Nanobody designs against SsrA-binding protein

The target is SsrA-binding protein from the Microgenomates group: MTRVLSKTKPILNKKASFNYNLLDKFEAGIVLTGNEIKQVRAGKVSLTDSYVIVRDGEAFLINAYVAPYEKAAETSADPRQSRKLLLNKREVDFLIGKLAGSNLTIVPTRLYFRRNYAKIQIALAAGKKKYDKREAIKKREEQREAEKLLRRAKLEAQKQSTN

The starting nanobody, numbered sequentially, is: QVQLVESGGGMVQPGGSLRLSCAASGFTFSSYLMSWVRRAPGKGPEWVSDIEVGGGKTWYADSVKGRFTISRDNAKNTLYLQMNSLKPEDTALYYCARPPHGPPGGLKHWGQGTQVTVSS

Modelled complex:
Amino acid sequence: MTRVLSKTKPILNKKASFNYNLLDKFEAGIVLTGNEIKQVRAGKVSLTDSYVIVRDGEAFLINAYVAPYEKAAETSADPRQSRKLLLNKREVDFLIGKLAGSNLTIVPTRLYFRRNYAKIQIALAAGKKKYDKREAIKKREEQREAEKLLRRAKLEAQKQSTN
Amino acid sequence: QVQLVESGGGMVQPGGSLRLSCAASGFTFSSYLMSWVRRAPGKGPEWVSDIEVGGGKTWYADSVKGRFTISRDNAKNTLYLQMNSLKPEDTALYYCARPPHGPPGGLKHWGQGTQVTVSS
């Protein structure tokens, strides 16, 4: 009889490599409630369109979906609430440095367990080149509109100051 | 279609206050982290503040901590920024944004902005 290992399969962010060139990768811990741990073990989680921000020296996973646990006695938290990531200070400082003055983002690639601890692999990410032309046109249109708005605002501010 | 419409900007003296509003439509507002981003004349976009989906967590740029307060009313699909103790360096076009991927200013969905001018 072949032994079947009953392990929780990693949750993949399948779109990450389609949408981005993935650069430096890191393994982080992720802070989950007991109900969220149960849901992640059951595979009731999606990393689609999620990302990572770094604020006040801490990293947070944003927009990841964890299905509500039906047996909870109280109203569950928002399925897409932010979740704190656990990285060492050197890793956080590296991410801050790489993000400064750049168009890079941080995306999760997979969520998994090591023993009893939830881990998430995150990566620095750059937008892919074959998407660049459409984005460049969009940026020009947004820039032109922002410049128009600034001109209008200056003129309106001048009018208000003469009243 | 996703729409974000900022309002509440204007001219104010240093030390004054303004409250910005952002009306959101075309998406489930309560399901998204929302941001304020500003662009001063001749400068690139600067992230100002984030607020989590439930409103329980907020983040601020160091330059505005203690002076600005982000809030949201999910029943009214509205994002707010209360700006107190305004300084000339706060003069900018302020944008409401729904961040998709990457840094503020590169956001997929943002409004047309509301001008804040802080001048003597």
């Amino acid at each position: 009889m072949t032994r079947v290992l009953s392990k929780t399969k990693p949750i993949l962010n399948k779109k990450a490599s389609f949408n981005y060139n993935l650069l430096d990768k890191f393994e982080a811990g992720i802070v989950l409630t007991g109900n969220e741990i149960k849901q992640v073990r059951a595979g009731k989680v999606s990393l689609t369109d999620s990302y990572v921000i770094v604020r006040d020296g801490e990293a947070f996973l944003i927009n990841a979906y964890v299905a509500p646990y039906e047996k909870a006695a109280e109203t569950s938290a928002d399925p897409r609430q932010s979740r704190k990531l656990l990285l060492n200070k050197r890793e956080v400082d590296f991410l801050i440095g790489k993000l400064a003055g750049s168009n890079l983002t941080i995306v999760p690639t997979r969520l998994y367990f090591r023993r009893n601890y939830a881990k998430i692999q995150i990566a620095l990410a750059a937008g892919k080149k074959k998407y660049d032309k459409r984005e460049a046109i969009k940026k020009r249109e947004e820039q032109r509109e922002a410049e128009k708005l600034l001109r209008r605002a200056k003129l309106e501010a001048q009018k208000q100051s003469t009243n | 279609q996703v729409q974000l419409v900022e309002s509440g900007g204007g001219m104010v003296q240093p030390g004054g206050s303004l409250r910005l509003s952002c009306a959101a439509s075309g998406f489930t507002f309560s399901s998204y982290l929302m941001s304020w981003v500003r662009r001063a004349p001749g400068k690139g976009p600067e992230w100002v503040s984030d607020i989590e989906v439930g409103g329980g967590k907020t983040w601020y740029a160091d330059s505005v901590k203690g002076r600005f307060t982000i809030s949201r009313d999910n029943a009214k699909n509205t994002l707010y920024l209360q700006m107190n103790s305004l300084k000339p360096e706060d003069t900018a076009l302020y944008y409401c944004a729904r961040p998709p991927h990457g840094p503020p200013g590169g956001l997929k969905h943002w409004g047309q902005g509301t001008q804040v001018t802080v001048s003597s």

All structures and binding effects here are computed, not measured, and may be mistaken.

What happens when the binder's Leu33, in CDR1, is mutated to Tyr? Predicted affinity falls, and the start remains the running best. Both side chains rest against target Ile62, but with tyrosine the binder shifts, and the backbone of its His101 gains a hydrogen bond to target Thr105. The larger ring may fit this spot less comfortably.

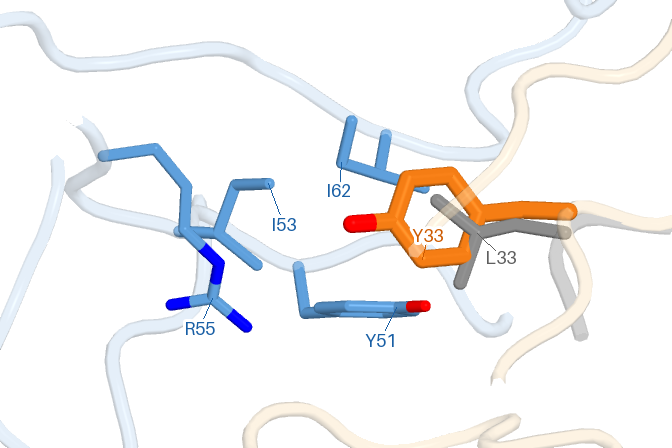
Leu33 (old side chain, gray) to Tyr (new, orange), with target Tyr51, Ile53, Arg55 and Ile62 in blue. Each close-up shows one of several predicted models, with close polar atoms joined by dashes; the text counts only contacts that most of the models share.

How does Glu52 to Ser, in CDR2, compare? It scores far below the running best. The glutamate lies against target Gln81 and Ser82, hydrogen bonding to the backbone and side chain of the latter. With serine, the binder cannot be placed reliably, which suggests that a small hydroxyl is no substitute for the carboxylate.

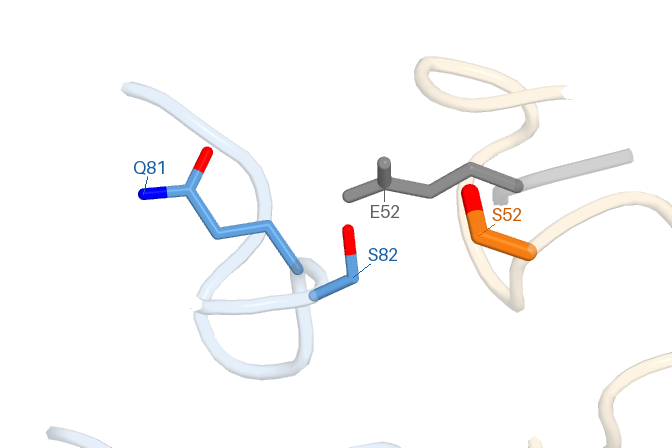
Glu52 to Ser, beside target Gln81 and Ser82.

What does Lys57 to Leu do in the same loop? It lowers predicted affinity. Lysine only grazes target Phe60 and Ser82, while leucine settles against Phe60 as the binder moves. Hydrophobic contact with that ring apparently does not make up for losing a long, charged side chain.

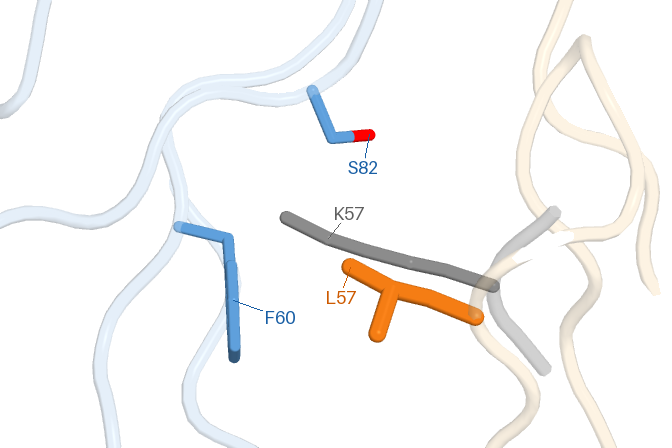
Lys57 to Leu, with target Phe60 and Ser82.

Where does Asp50 to Phe, also in CDR2, land? Far below the running best, with no dependable model of the complex. The aspartate forms a salt bridge with target Arg55. Phenylalanine removes the charge and adds bulk, and either could account for the loss.

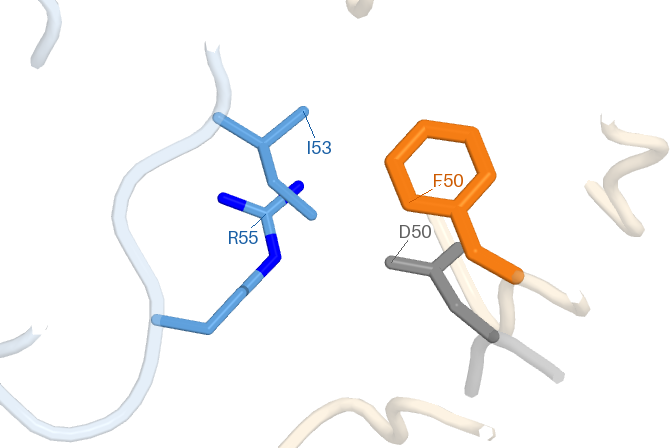
Asp50 to Phe, near target Ile53 and Arg55.

What if Asp50 to Gly, Glu52 to Ala and Val53 to Leu come together? Predicted affinity falls steeply, and the binder's position becomes uncertain. The original residues meet target Arg55, Gln81 with Ser82, and Asp78, respectively. Stripping out the carboxylates is a likely cause, although no mutation's share can be separated.

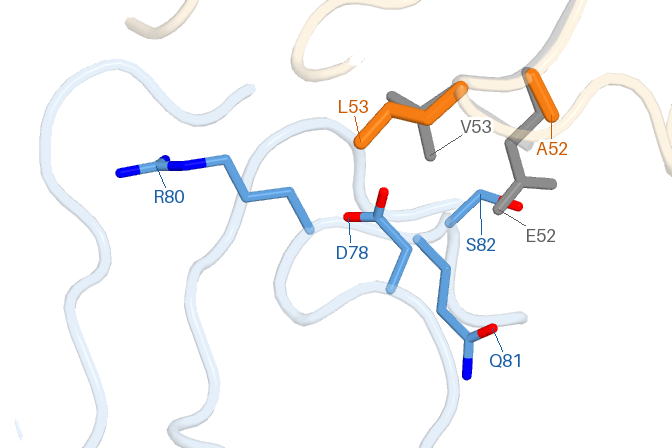
Val53 to Leu and Glu52 to Ala, overlaid on the earlier pose with target Asp78, Arg80, Gln81 and Ser82.

How does the binder fare with Asp50 to Glu? The design scores far below the running best and has no convincing bound arrangement. Glutamate keeps the charge that pairs with target Arg55 but is one methylene longer, so the salt bridge seems to depend on exactly where that charge sits.

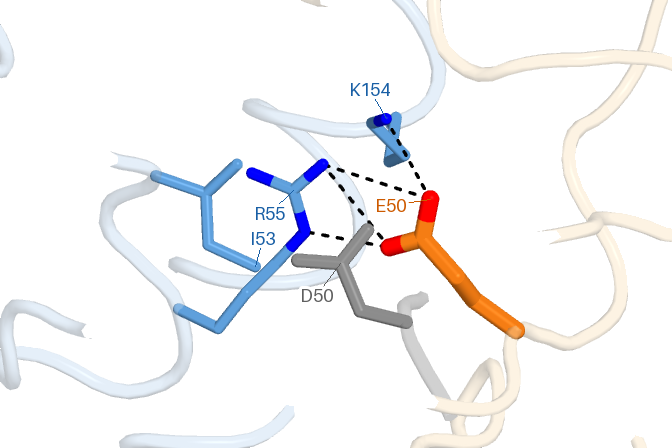
Asp50 to Glu, with target Ile53, Arg55 and Lys154.

And Asp50 to Gln? Predicted affinity again falls sharply, leaving no trustworthy pose. Longer and neutral, glutamine cannot form a salt bridge with target Arg55. Together, the mutations at this position point to a need for both the length and the charge of aspartate.

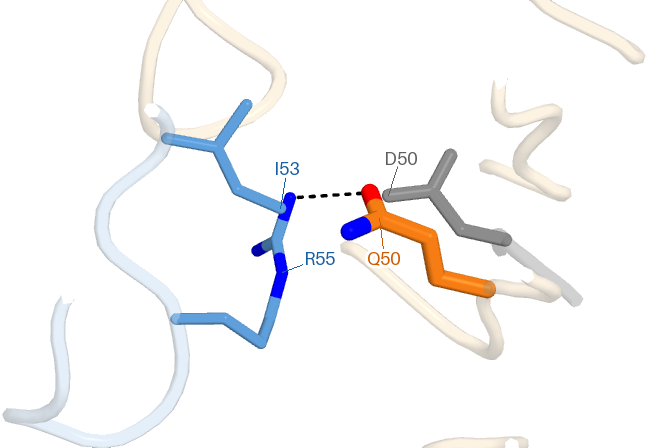
Asp50 to Gln, beside target Ile53 and Arg55.

What follows from Trp59 to Gln in CDR2? A large fall in predicted affinity. Tryptophan lies against target Arg55 and Phe60, and its broad ring suits both a flat guanidinium group and an aromatic neighbor. Glutamine probably offers too little surface, and the complex can no longer be modelled with confidence.

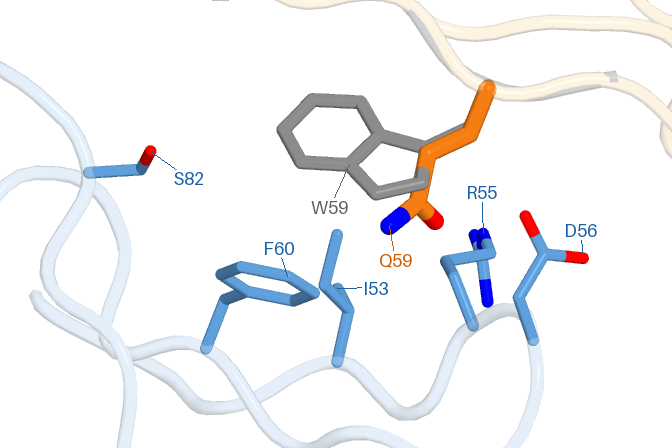
Trp59 to Gln, overlaid on the earlier pose with target Arg55, Phe60 and their neighbors.

Suppose Trp59 to Gln is joined by Leu33 to Ile and, in CDR3, His101 to Ala: what then? This design scores far below the running best, which is still the start. Its placement is unclear, whereas the original residues meet target Arg55 with Phe60, Ile62, and Tyr20, respectively. Losing the tryptophan could suffice, so little can be said about the other mutations.

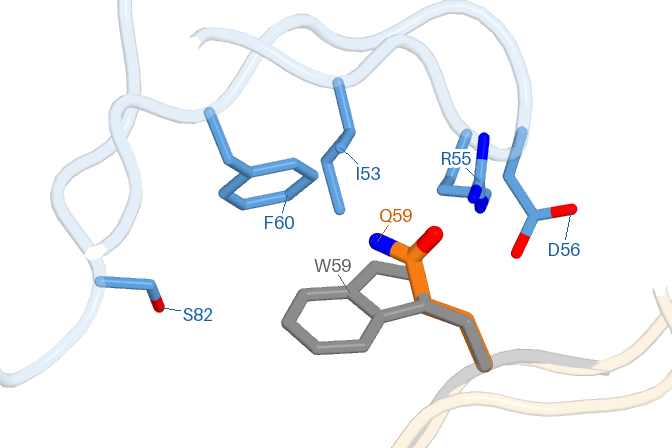
Trp59 to Gln from the combined design, overlaid on the earlier pose near target Arg55 and Phe60.

What is the effect of His101 to Pro alone? Predicted affinity rises, and this becomes the running best. Histidine touches and hydrogen bonds to target Tyr20, while proline sits against target Tyr51 in an adjusted pose. Proline rings pair well with aromatic faces and restrict the backbone, so either packing or a stiffer CDR3 may be responsible.

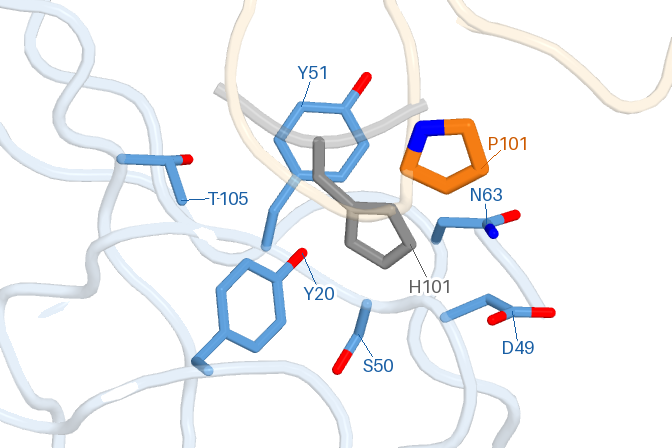
His101 to Pro, among target residues including Tyr20, Asp49 and Tyr51.

With Pro101 carried forward, how does Lys57 to Arg do? It scores above the running best and takes its place. The binder resettles, and where lysine merely brushed the target, arginine lies on Phe60 and hydrogen bonds to the backbone and side chain of Ser82. Its flat, hydrogen-donating guanidinium group plausibly serves both partners at once.

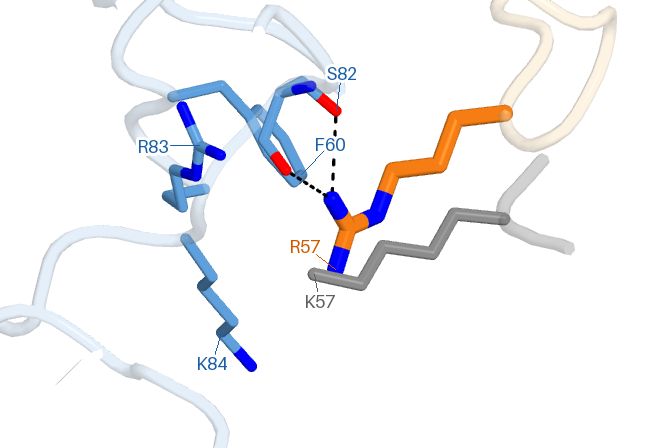
Lys57 to Arg, with target Phe60, Ser82, Arg83 and Lys84.

What does Ser31 to Asn in CDR1 bring? Predicted affinity holds about level, and the mutation is not kept. Serine skims target Asn63 and Arg80, and asparagine makes fuller contact with Arg80. That contact appears to be worth little by itself.

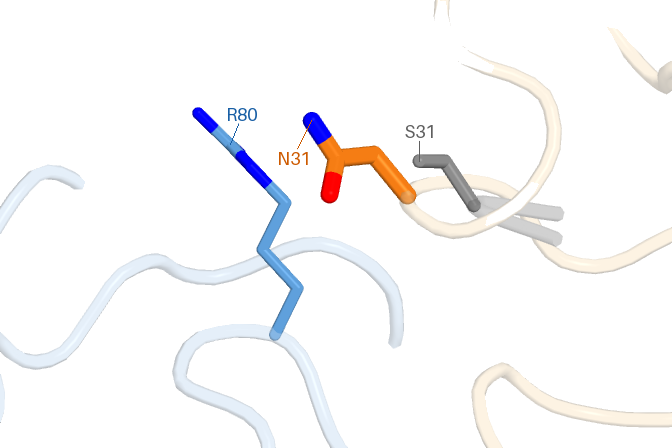
Ser31 to Asn, next to target Arg80.

How about Ser31 to Asp, Glu52 to Asp and, in CDR3, Pro99 to Leu? The combination scores far below the running best, with no settled binding mode. Beforehand, Glu52 hydrogen bonds to target Ser82, Ser31 lightly meets target Asn63 and Arg80, and Pro99 just reaches target Tyr51. These contacts do not reveal which mutation does the damage.

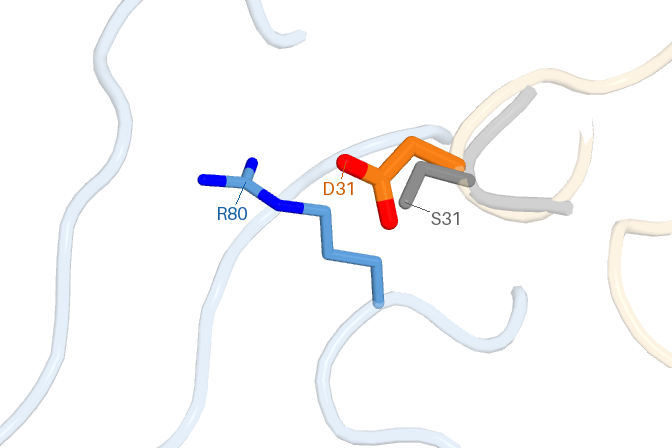
Ser31 to Asp, overlaid on the earlier pose with target Arg80.

What happens with Arg57 to Leu? Predicted affinity falls a long way. Leucine retains contact with target Phe60 but cannot hydrogen bond to target Ser82. In the altered pose, binder Glu52 presses against Ser82 and binder Asp62 leaves the like-charged target Asp56, yet neither compensates. Arginine's polar bonds therefore seem central to its advantage.

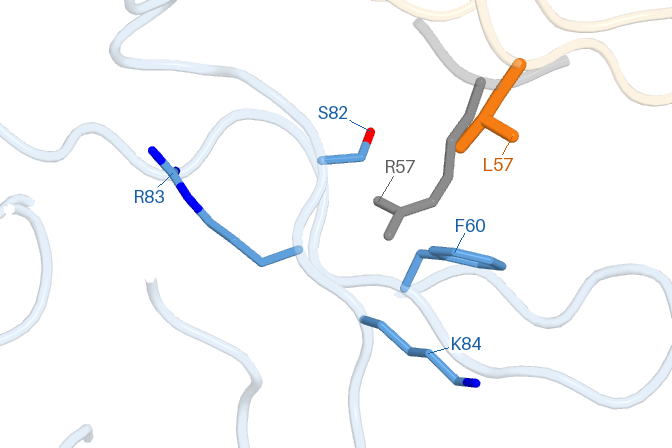
Arg57 to Leu, with target Phe60, Ser82, Arg83 and Lys84.

Where does a design with Ser31 to Asn, Glu52 to Asp and, in CDR3, Pro104 to Val stand? It scores above the running best, and all three mutations carry forward. As the binder shifts, Asn31 meets target Arg80, while Asp52 keeps the hydrogen bonds to target Ser82 and fits closely against it and Gln81. Val104 reaches target Lys129, where proline had no lasting contact. No single mutation can take the credit, though Asp52 is evidently tolerated in this company.

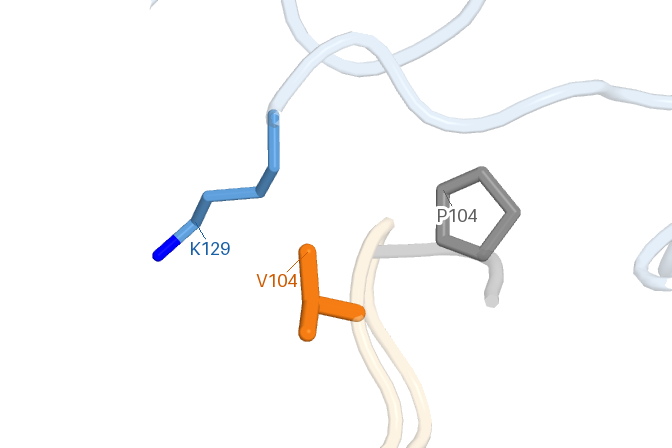
Pro104 to Val near target Lys129, with the old binder overlaid on the new pose.

What does Val104 to Gln then change? Predicted affinity is about the same, so valine stays. Glutamine gives up the contact with target Lys129 and only skirts target Gly127 and Lys133 in a shifted pose. This suggests that valine's packing is not essential to the preceding gain.

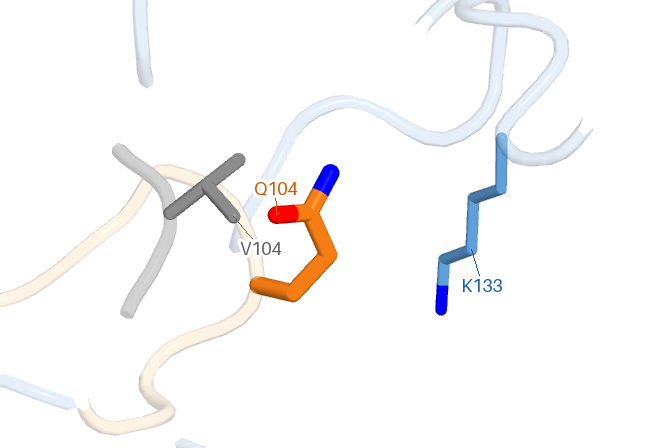
Val104 to Gln near target Lys133, with the old binder overlaid on the new pose.

How do Ser30 to Thr, Arg57 to Gly and Pro103 to Ala, one in each CDR, fare together? They score far below the running best. Position 30 loses its faint touch on target Asp78, and position 57 loses target Phe60 and Ser82. Position 103 trades packing against target Tyr20 for a glancing contact with Thr105. The binder moves, bringing its Val53 against target Arg80 and its Gly54 backbone into a hydrogen bond with target Asp78. Given the result for Arg57 to Leu, losing arginine is the likeliest cause, though it is not isolated here.

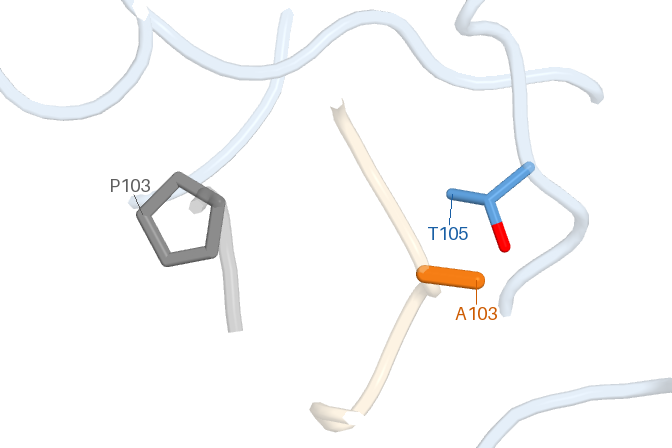
Pro103 to Ala near target Thr105, with the old binder overlaid on the new pose.

The best design overall combines Ser31 to Asn, Glu52 to Asp, Lys57 to Arg, His101 to Pro and Pro104 to Val. It scores far above the start, and its interface is predicted with confidence.

Its sequence is: QVQLVESGGGMVQPGGSLRLSCAASGFTFSNYLMSWVRRAPGKGPEWVSDIDVGGGRTWYADSVKGRFTISRDNAKNTLYLQMNSLKPEDTALYYCARPPPGPVGGLKHWGQGTQVTVSS

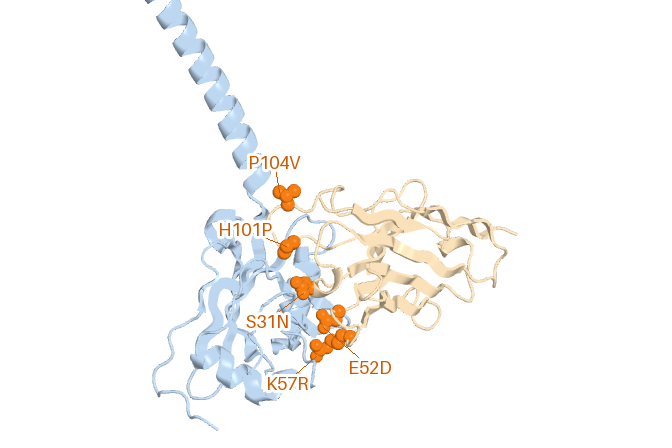
The final complex, with the target pale blue, the binder pale orange and the mutated side chains as orange spheres.

The predictions favor a binder anchored through CDR2. They call for aspartate at position 50 to pair with target Arg55, and tryptophan at 59 to cover target Arg55 and Phe60. Around target Ser82, they prefer a carboxylate at binder position 52 and arginine at 57, which also lies on Phe60. Beyond this loop, leucine at 33 suits target Ile62 better than tyrosine does. Proline is favored at 101, where it rests against target Asp49 and Tyr51 while the CDR3 backbone hydrogen bonds to target Tyr20.

Binder positions 31 and 104 look more forgiving, accepting serine or asparagine and valine or glutamine, respectively. The mutations to avoid, by these predictions, are those that lengthen or neutralize the binder's Asp50, remove the carboxylate at 52, give up the ring at 59, or leave position 57 with hydrophobic contact alone.